The starting design is a 72-residue minibinder with three helices, modelled against a DUF2383 domain-containing protein from Azospirillum. Its long middle helix supplies much of the interface, with the other helices touching the target on either side. Nonpolar side chains meet the target's helices, while acidic ones pair with its arginines.

Target sequence: MTADDTSGGDGAVRQQMARSTRAEAVELVIAAYDSLSEQRRITFHIAQAQDFTVLAELILKDPKARRRPTQLGHAAMVQDSARYHMERALGLAQDEITVLRELFRSTLDQLAQAQIAVGFYSRHAHQLEVLLREQTEVDVRDAMGRA

Starting binder sequence: MSDSLRETIDEVLREFIERMKSGDWSSEDERAEFAARVAQALLFWDMVGLSEDELDDEDYAELEELLELARR

Modelled complex:
């Protein structure tokens, strides 16, 4: 190891600490995201896409940005991040629509079964009403015939 | 000079980590909004890391300004 390597040792330790800090921040963001409901994950991605879209527009509104390749590169990275989040939100929303379609079909099946049951009980109640009317007529006839 | 901006981003990330670990959140929405700010700071870290050798002082000034906006 040379003197240059010695000087680089402090820089390497600082870079390693920064990588550890970044990795920890990534894990905490993932944990926060994983604790969200599906609808809140969709909202999170939409909000991130909107924020990155605004940020890219701010970079690109600066006339100097069109003349500077690095600023165009920054805007492109921000736009790529916005696109990623929009695509994630769309994918999650499409999955939610599929789940809702399945729930709606199941609810329609339950309603159809309830309608059949109402029809059955309505017919049964009608049959009992007829039988009660017939019994009453027999009772009245019997009472009058004994008179 | 480039080390200065990297050190600033690292300090911001450490502040966010401490907040995420020790913060009492009043709602799931508040936690999610703060996590979004952390994710934005991570993007700036990636921008510096990917183009470090190509950045001049004006580029670093721009990134510092964008980082300040993300911290709000």

All structures and binding effects here are model predictions, and experiments might show otherwise. Every mutation is made in the binder and judged against the working design, the best one so far.

## Position 13

Leu13, in helix 1, only grazes the target's Thr21 and Ala25. Is L13I a gain, a loss or a wash?

A large predicted loss, with no reliable pose. Such light contacts explain little, though isoleucine's branching near the backbone may disturb the helix. Leucine stays.

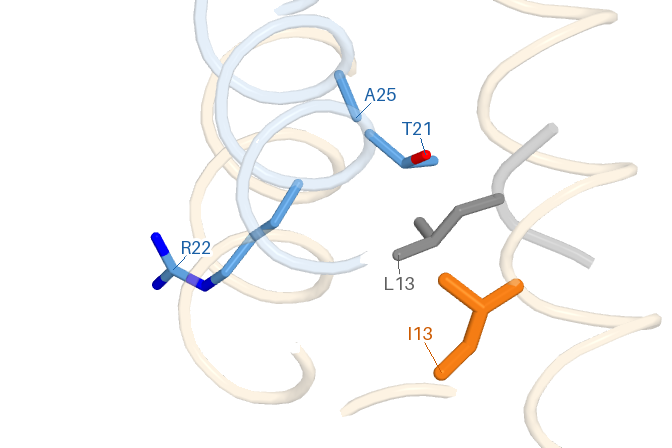
L13I overlaid on the earlier pose near target Thr21, Arg22 and Ala25, with the old side chain gray, the new orange and target residues blue. Here and below, any dashes link polar atoms that lie close in one sampled model; only those that persist from model to model count as bonds in the text.

## Position 45

Trp45, in helix 2, rests against the target's Ala18 and Arg22. Is W45G an upgrade?

No, it is a predicted downgrade, and the mutant cannot be placed with confidence. The starting design may depend on the ring's packing, so tryptophan stays.

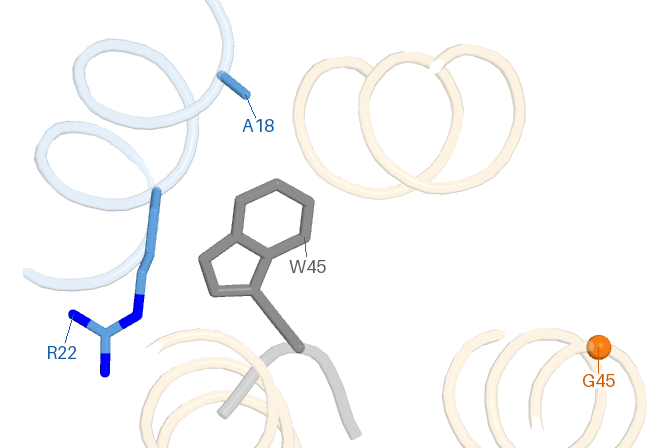
W45G overlaid on the earlier pose, beside target Ala18 and Arg22.

## Positions 43 and 52

In helix 2, Leu43 contacts the target's Phe52 and Val78, while Glu52 has no steady partner. Should we keep L43F/E52R, cut it or shrug?

Keep it: predicted binding improves, and this becomes the working design. Phe43 holds the old contacts and adds the target's Met77 and Ser81, although binder Phe44 leaves target Leu55. Arg52 finds no partner. The larger ring plausibly fills a mostly nonpolar patch better, but neither mutation is tested alone.

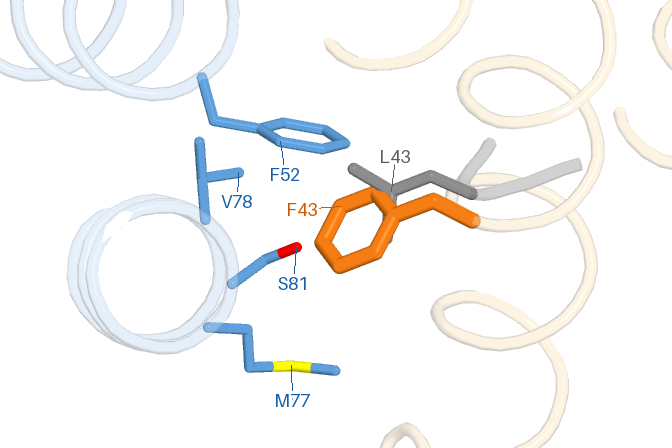
L43F among target Phe52, Met77, Val78 and Ser81.

## Position 49

Gly49, in helix 2, makes no lasting target contact. What does G49E do to binding?

It enhances predicted binding and is carried forward. Glu49 has no steady contact either, so the benefit may be indirect, since glutamate suits a helix better than glycine. Elsewhere some packing is lost, while hydrogen bonds form from binder Ala36's backbone to target Gln48 and from binder Asp59 to target Thr70.

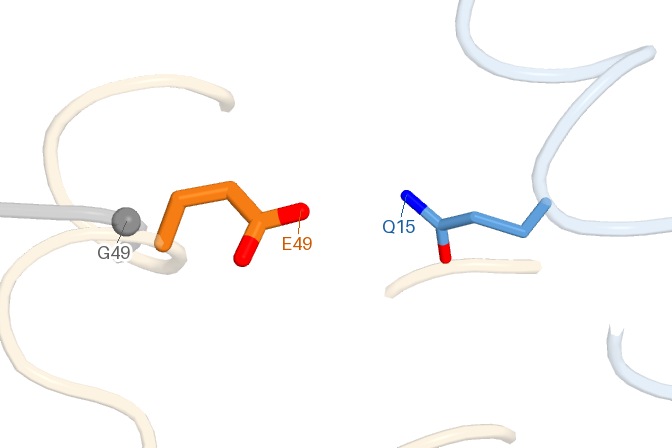
G49E beside target Gln15.

## Position 62

Glu62, in helix 3, leans on the target's Gln71. Is E62K harmful or helpful?

Helpful, by prediction, and it joins the working design. Lys62 retains that contact and forms a salt bridge with the target's Asp62. Reversing the charge probably turns an unfavorable neighbor into a partner.

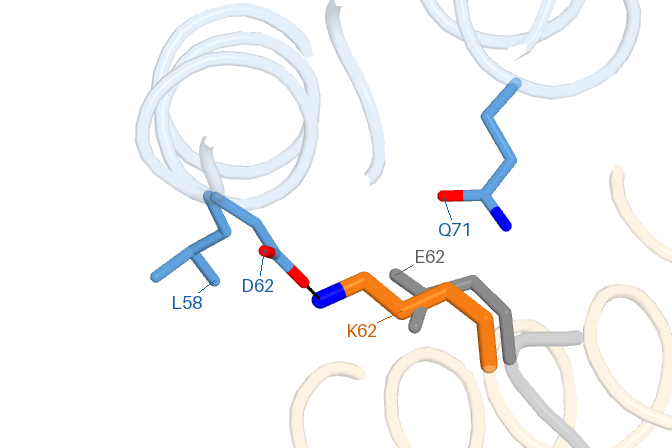
E62K with target Leu58, Asp62 and Gln71.

## Positions 31 and 43

In helix 2, Arg31 touches the target's Ala32 and hydrogen-bonds to its Ser35, while Phe43 fills the patch around target Phe52. Does R31N/F43Y gain, lose or break even?

It loses heavily in the prediction, yields no dependable pose and is dropped. Asparagine may be too short, or tyrosine's hydroxyl may be unwelcome in nonpolar surroundings. This mutant cannot separate the two.

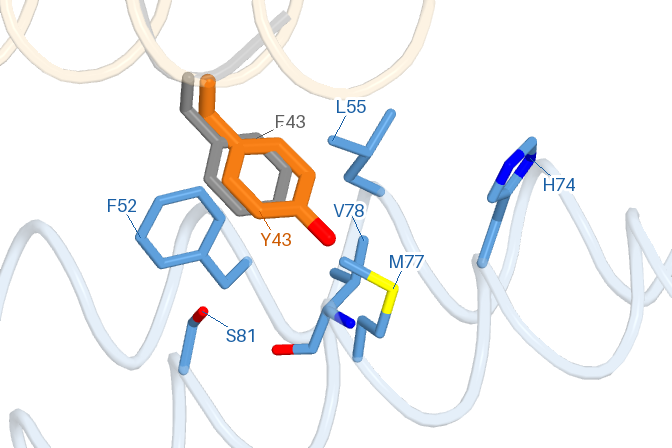
F43Y among target Phe52, Leu55, His74, Met77, Val78 and Ser81.

## Position 54

Glu54, at the end of helix 2, just brushes the target's Thr70. Does E54Y improve on the working design?

No, predicted binding weakens, so glutamate stays. Tyr54 meets the target's Ile59, Thr70, Gln71 and His74, but the binder shifts. Amid the rearrangement, binder Glu28 loses its salt bridge to target Arg40, and binder Arg31 its bond to target Ser35. Accommodating the ring seems to cost more than it earns.

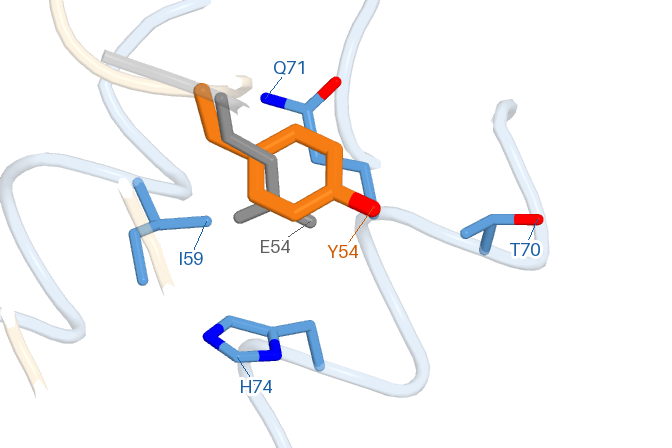
E54Y near target Ile59, Thr70, Gln71 and His74, with the old binder laid onto the new pose.

## Position 59

Asp59, in helix 3, forms a salt bridge with the target's Arg68 and hydrogen-bonds to its Thr70 and Gln71. What's the call on D59Q?

Cut it: predicted binding is far worse. Gln59 gives up those bonds and only skims the target's His74, while binder Glu58 ends up near the like-charged target Asp62. The site appears to need aspartate's charge and short reach.

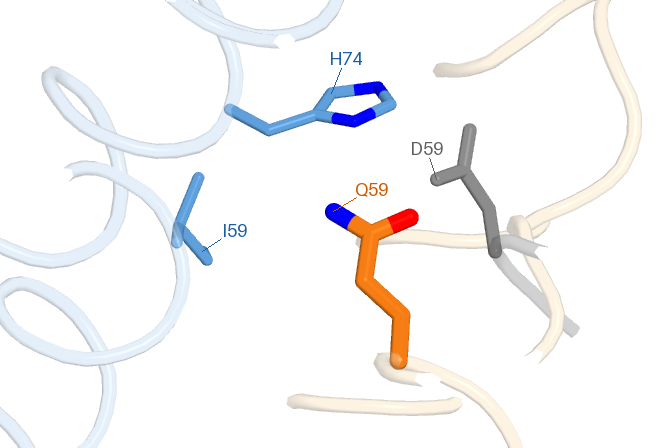
D59Q near target Ile59 and His74, with the old binder laid onto the new pose.

## Position 39

Ala39, in helix 2, lightly touches the target's Val29 and Gln48. How does A39L affect binding?

Predicted binding falls sharply, with no trustworthy pose, so alanine stays. There is probably no room for leucine here, and light contact need not mean empty space.

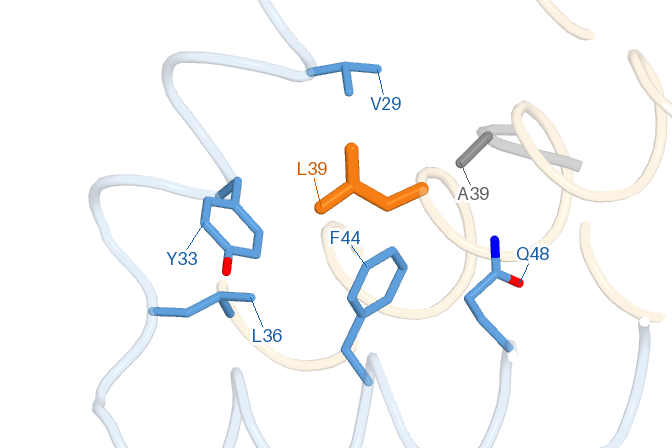
A39L among target Val29, Tyr33, Leu36, Phe44 and Gln48.

## Position 45 again

In the current working design, Trp45 lies against only the target's Arg22. Does W45G now harm or help?

It helps predicted binding and is adopted, although Gly45 has no steady target contact. The contacts don't explain the gain. The intervening mutations may have made the ring dispensable, showing how an outcome can depend on the surrounding sequence.

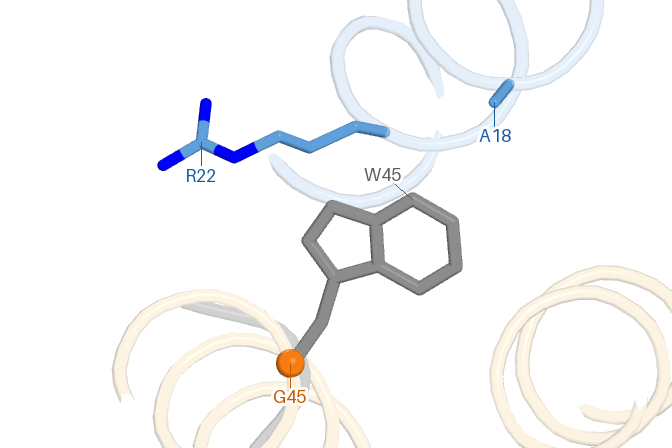
W45G beside target Ala18 and Arg22.

## Position 69

Leu69, in helix 3, has no regular target partner. Is L69Y a gain, a loss or a wash?

A predicted loss, so it is set aside. Tyr69 reaches the target's Val54, Leu55 and Leu58, but binder Lys62 trades its salt bridge with target Asp62 for a hydrogen bond to target Leu58's backbone. The added packing may not repay that exchange.

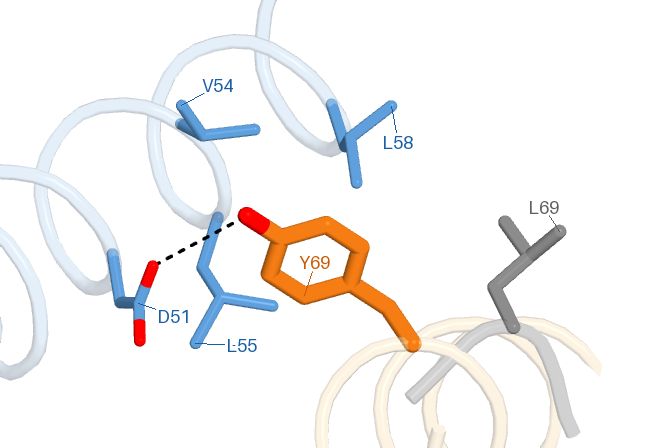
L69Y with target Asp51, Val54, Leu55 and Leu58.

## Positions 17 and 40

Ile17, in helix 1, nestles against the target's Thr21, Glu24, Ala25 and Leu28. Gln40, in helix 2, hydrogen-bonds to the target's Gln48 and Asp51 and touches its Phe52. Is I17M/Q40K an upgrade?

No, it is a predicted downgrade and is discarded. Met17 keeps the same neighbors, while Lys40 still bonds to target Gln48 and forms a salt bridge with target Asp51. These contacts offer no obvious explanation, though partly burying a charge can be costly.

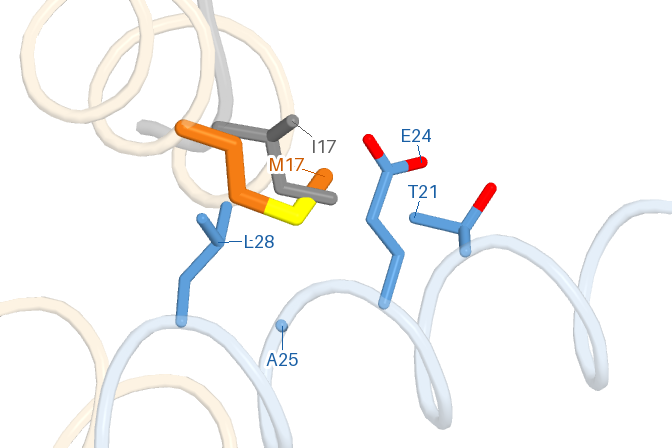
I17M, from the double mutant, with target Thr21, Glu24, Ala25 and Leu28.

## Position 17 alone

Ile17 still occupies the patch between the target's Thr21 and Leu28. Is I17M by itself a keep, a cut or a toss-up?

A toss-up: predicted binding is about level, and isoleucine stays. Met17 covers the same patch, though binder Glu28 loses its contacts with target Leu36 and Arg40. This points to Q40K as the likely liability in the previous mutant.

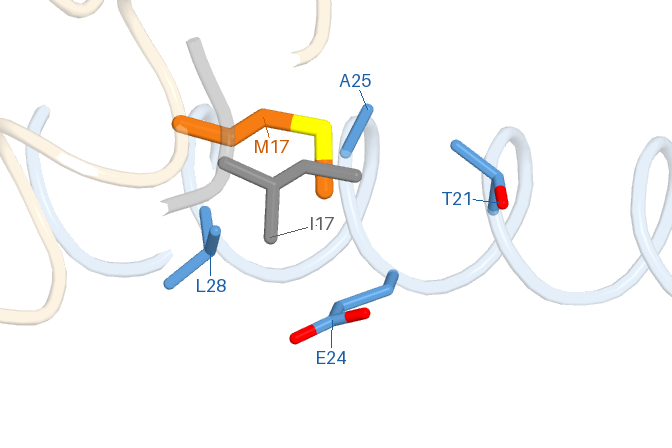
I17M with target Thr21, Glu24, Ala25 and Leu28.

## Position 36

Ala36, in helix 2, sits against the target's Phe44 and Gln48, bonding to the latter through its backbone. What follows from A36G?

Predicted binding is essentially unaltered, so alanine remains. Gly36 hardly reaches either residue, and binder Glu28 again loses its partners. Binder Gln40 gains packing against target Asp51, which may compensate.

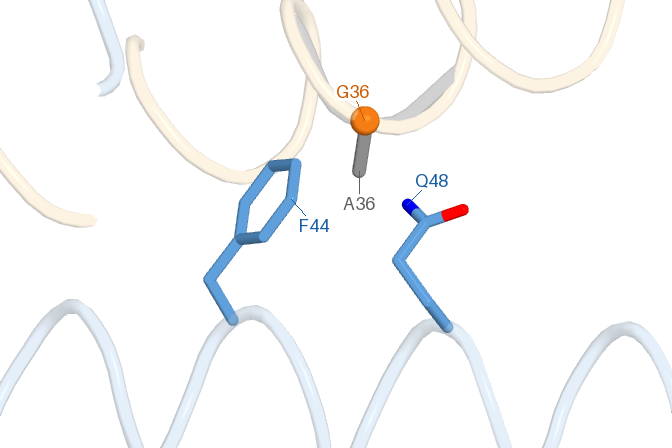
A36G beside target Phe44 and Gln48.

## Positions 17 and 28

Ile17 covers its helix 1 patch, while Glu28, in helix 2, touches the target's Leu36 and pairs with its Arg40. Is I17M/E28D harmful or helpful?

Very harmful, by prediction, so it is rejected. The shorter Asp28 has no steady contact, Met17 loses target Thr21, and binder Ala36 releases target Gln48. With I17M neutral alone, suspicion falls on E28D or the combination. The lost salt bridge cannot be the whole story, since it also vanishes in both preceding neutral mutants.

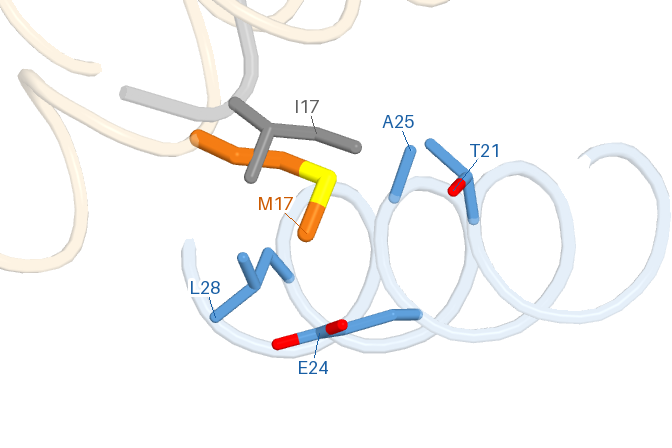
I17M, from the double mutant, near target Thr21, Glu24, Ala25 and Leu28.

## Positions 10 and 46

Asp10, in helix 1, grazes the target's Ala18 and Thr21, and Asp46, in helix 2, pairs with its Arg22. Does D10T/D46N gain, lose or break even?

It roughly breaks even in the prediction and is not adopted. Thr10 settles against the residues Asp10 grazed, Asn46 loses the salt bridge, and binder Glu7 gains one with target Arg14. These changes may offset each other.

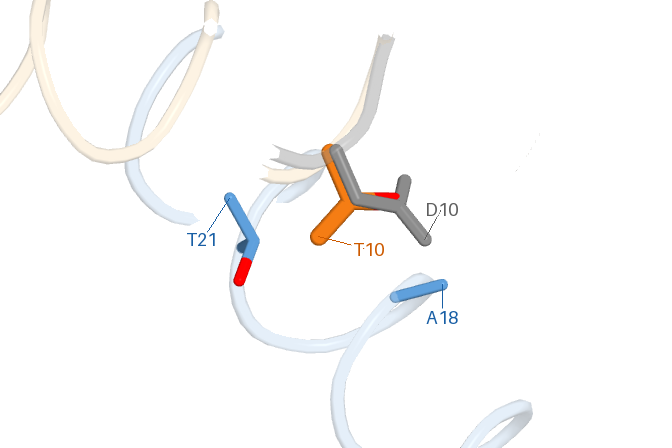
D10T beside target Ala18 and Thr21.

## Position 55

Binder Leu55, in the loop before helix 3, rests on the target's Thr70. Is L55H an upgrade?

No, it is a steep predicted downgrade, and leucine stays. His55 instead touches and hydrogen-bonds to the target's His74. That bond apparently cannot replace leucine's nonpolar fit.

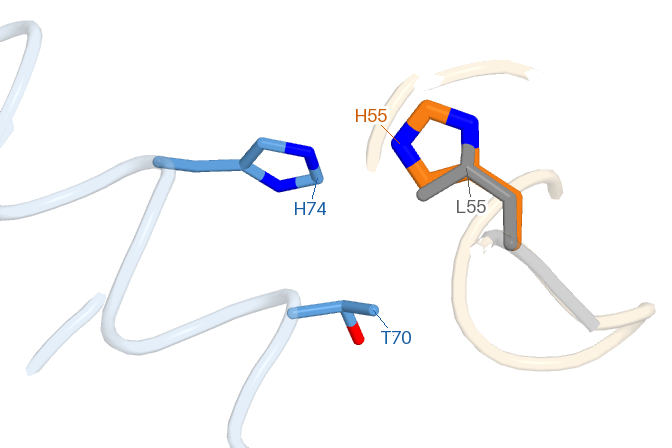
L55H with target Thr70 and His74.

## Position 55 again

Starting again from binder Leu55 against target Thr70, what's the call on L55T?

Cut it: predicted binding is much worse. Thr55 scarcely reaches the target's Thr70 or His74, and binder Asp59 loses its hydrogen bond to that threonine, though binder Glu54 gains a backbone bond to it. Both polar replacements suggest that leucine helps seat this loop.

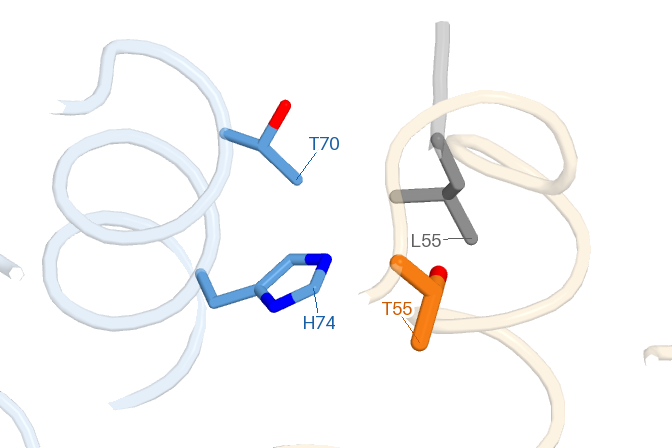
L55T with target Thr70 and His74.

## Position 59 again

Asp59 still links to the target's Arg68, Thr70 and Gln71. What does D59F do to binding?

It greatly reduces predicted binding, leaving no credible pose, and is rejected. Phenylalanine offers neither charge nor side-chain hydrogen bonds. Together with D59Q, this suggests a site suited to a small acid.

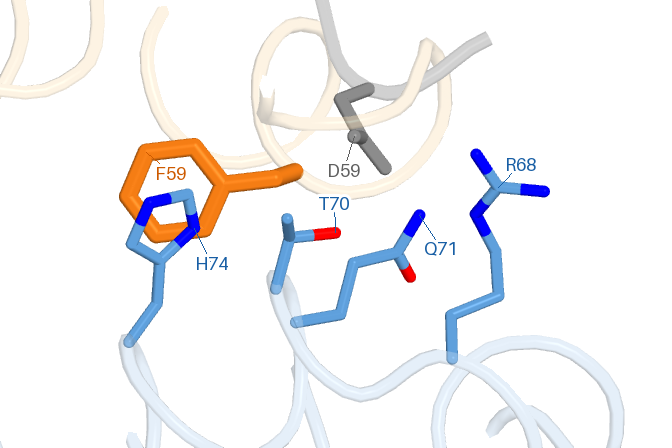
D59F overlaid on the earlier pose, near target Arg68, Thr70, Gln71 and His74.

## What this target wants

The best design carries L43F/W45G/G49E/E52R/E62K. It has a confidently modelled interface and is predicted to bind far better than the start.

Final binder sequence: MSDSLRETIDEVLREFIERMKSGDWSSEDERAEFAARVAQALFFGDMVELSRDELDDEDYAKLEELLELARR

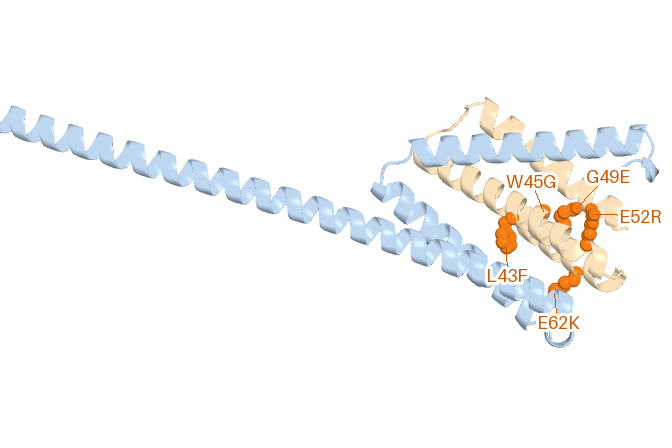
The final complex, with the target pale blue, the binder pale orange and side chains that differ from the start as orange spheres.

The predictions favor a nonpolar center on helix 2, with binder Phe43 against target Phe52, Met77 and Val78, supported by binder Val38, Leu42 and Met47. Binder position 17 accepts isoleucine or methionine, while leucine is preferred at 13 and 55. Binder position 39 appears to need a small side chain, and 36 tolerates alanine or glycine.

Around that center, they favor matched polar partners: binder Asp59 at target Arg68, Thr70 and Gln71, binder Lys62 at target Asp62, and probably binder Gln40 at target Gln48 and Asp51 and binder Glu28 near target Arg40. Glutamate beats glycine at binder position 49 without steady contact, and glycine at 45 is favored only in the later background.

They disfavor replacing binder Asp59 with a neutral residue, making 55 polar, crowding 39, or adding tyrosine at 54 or 69, where new contacts come with weaker predicted binding.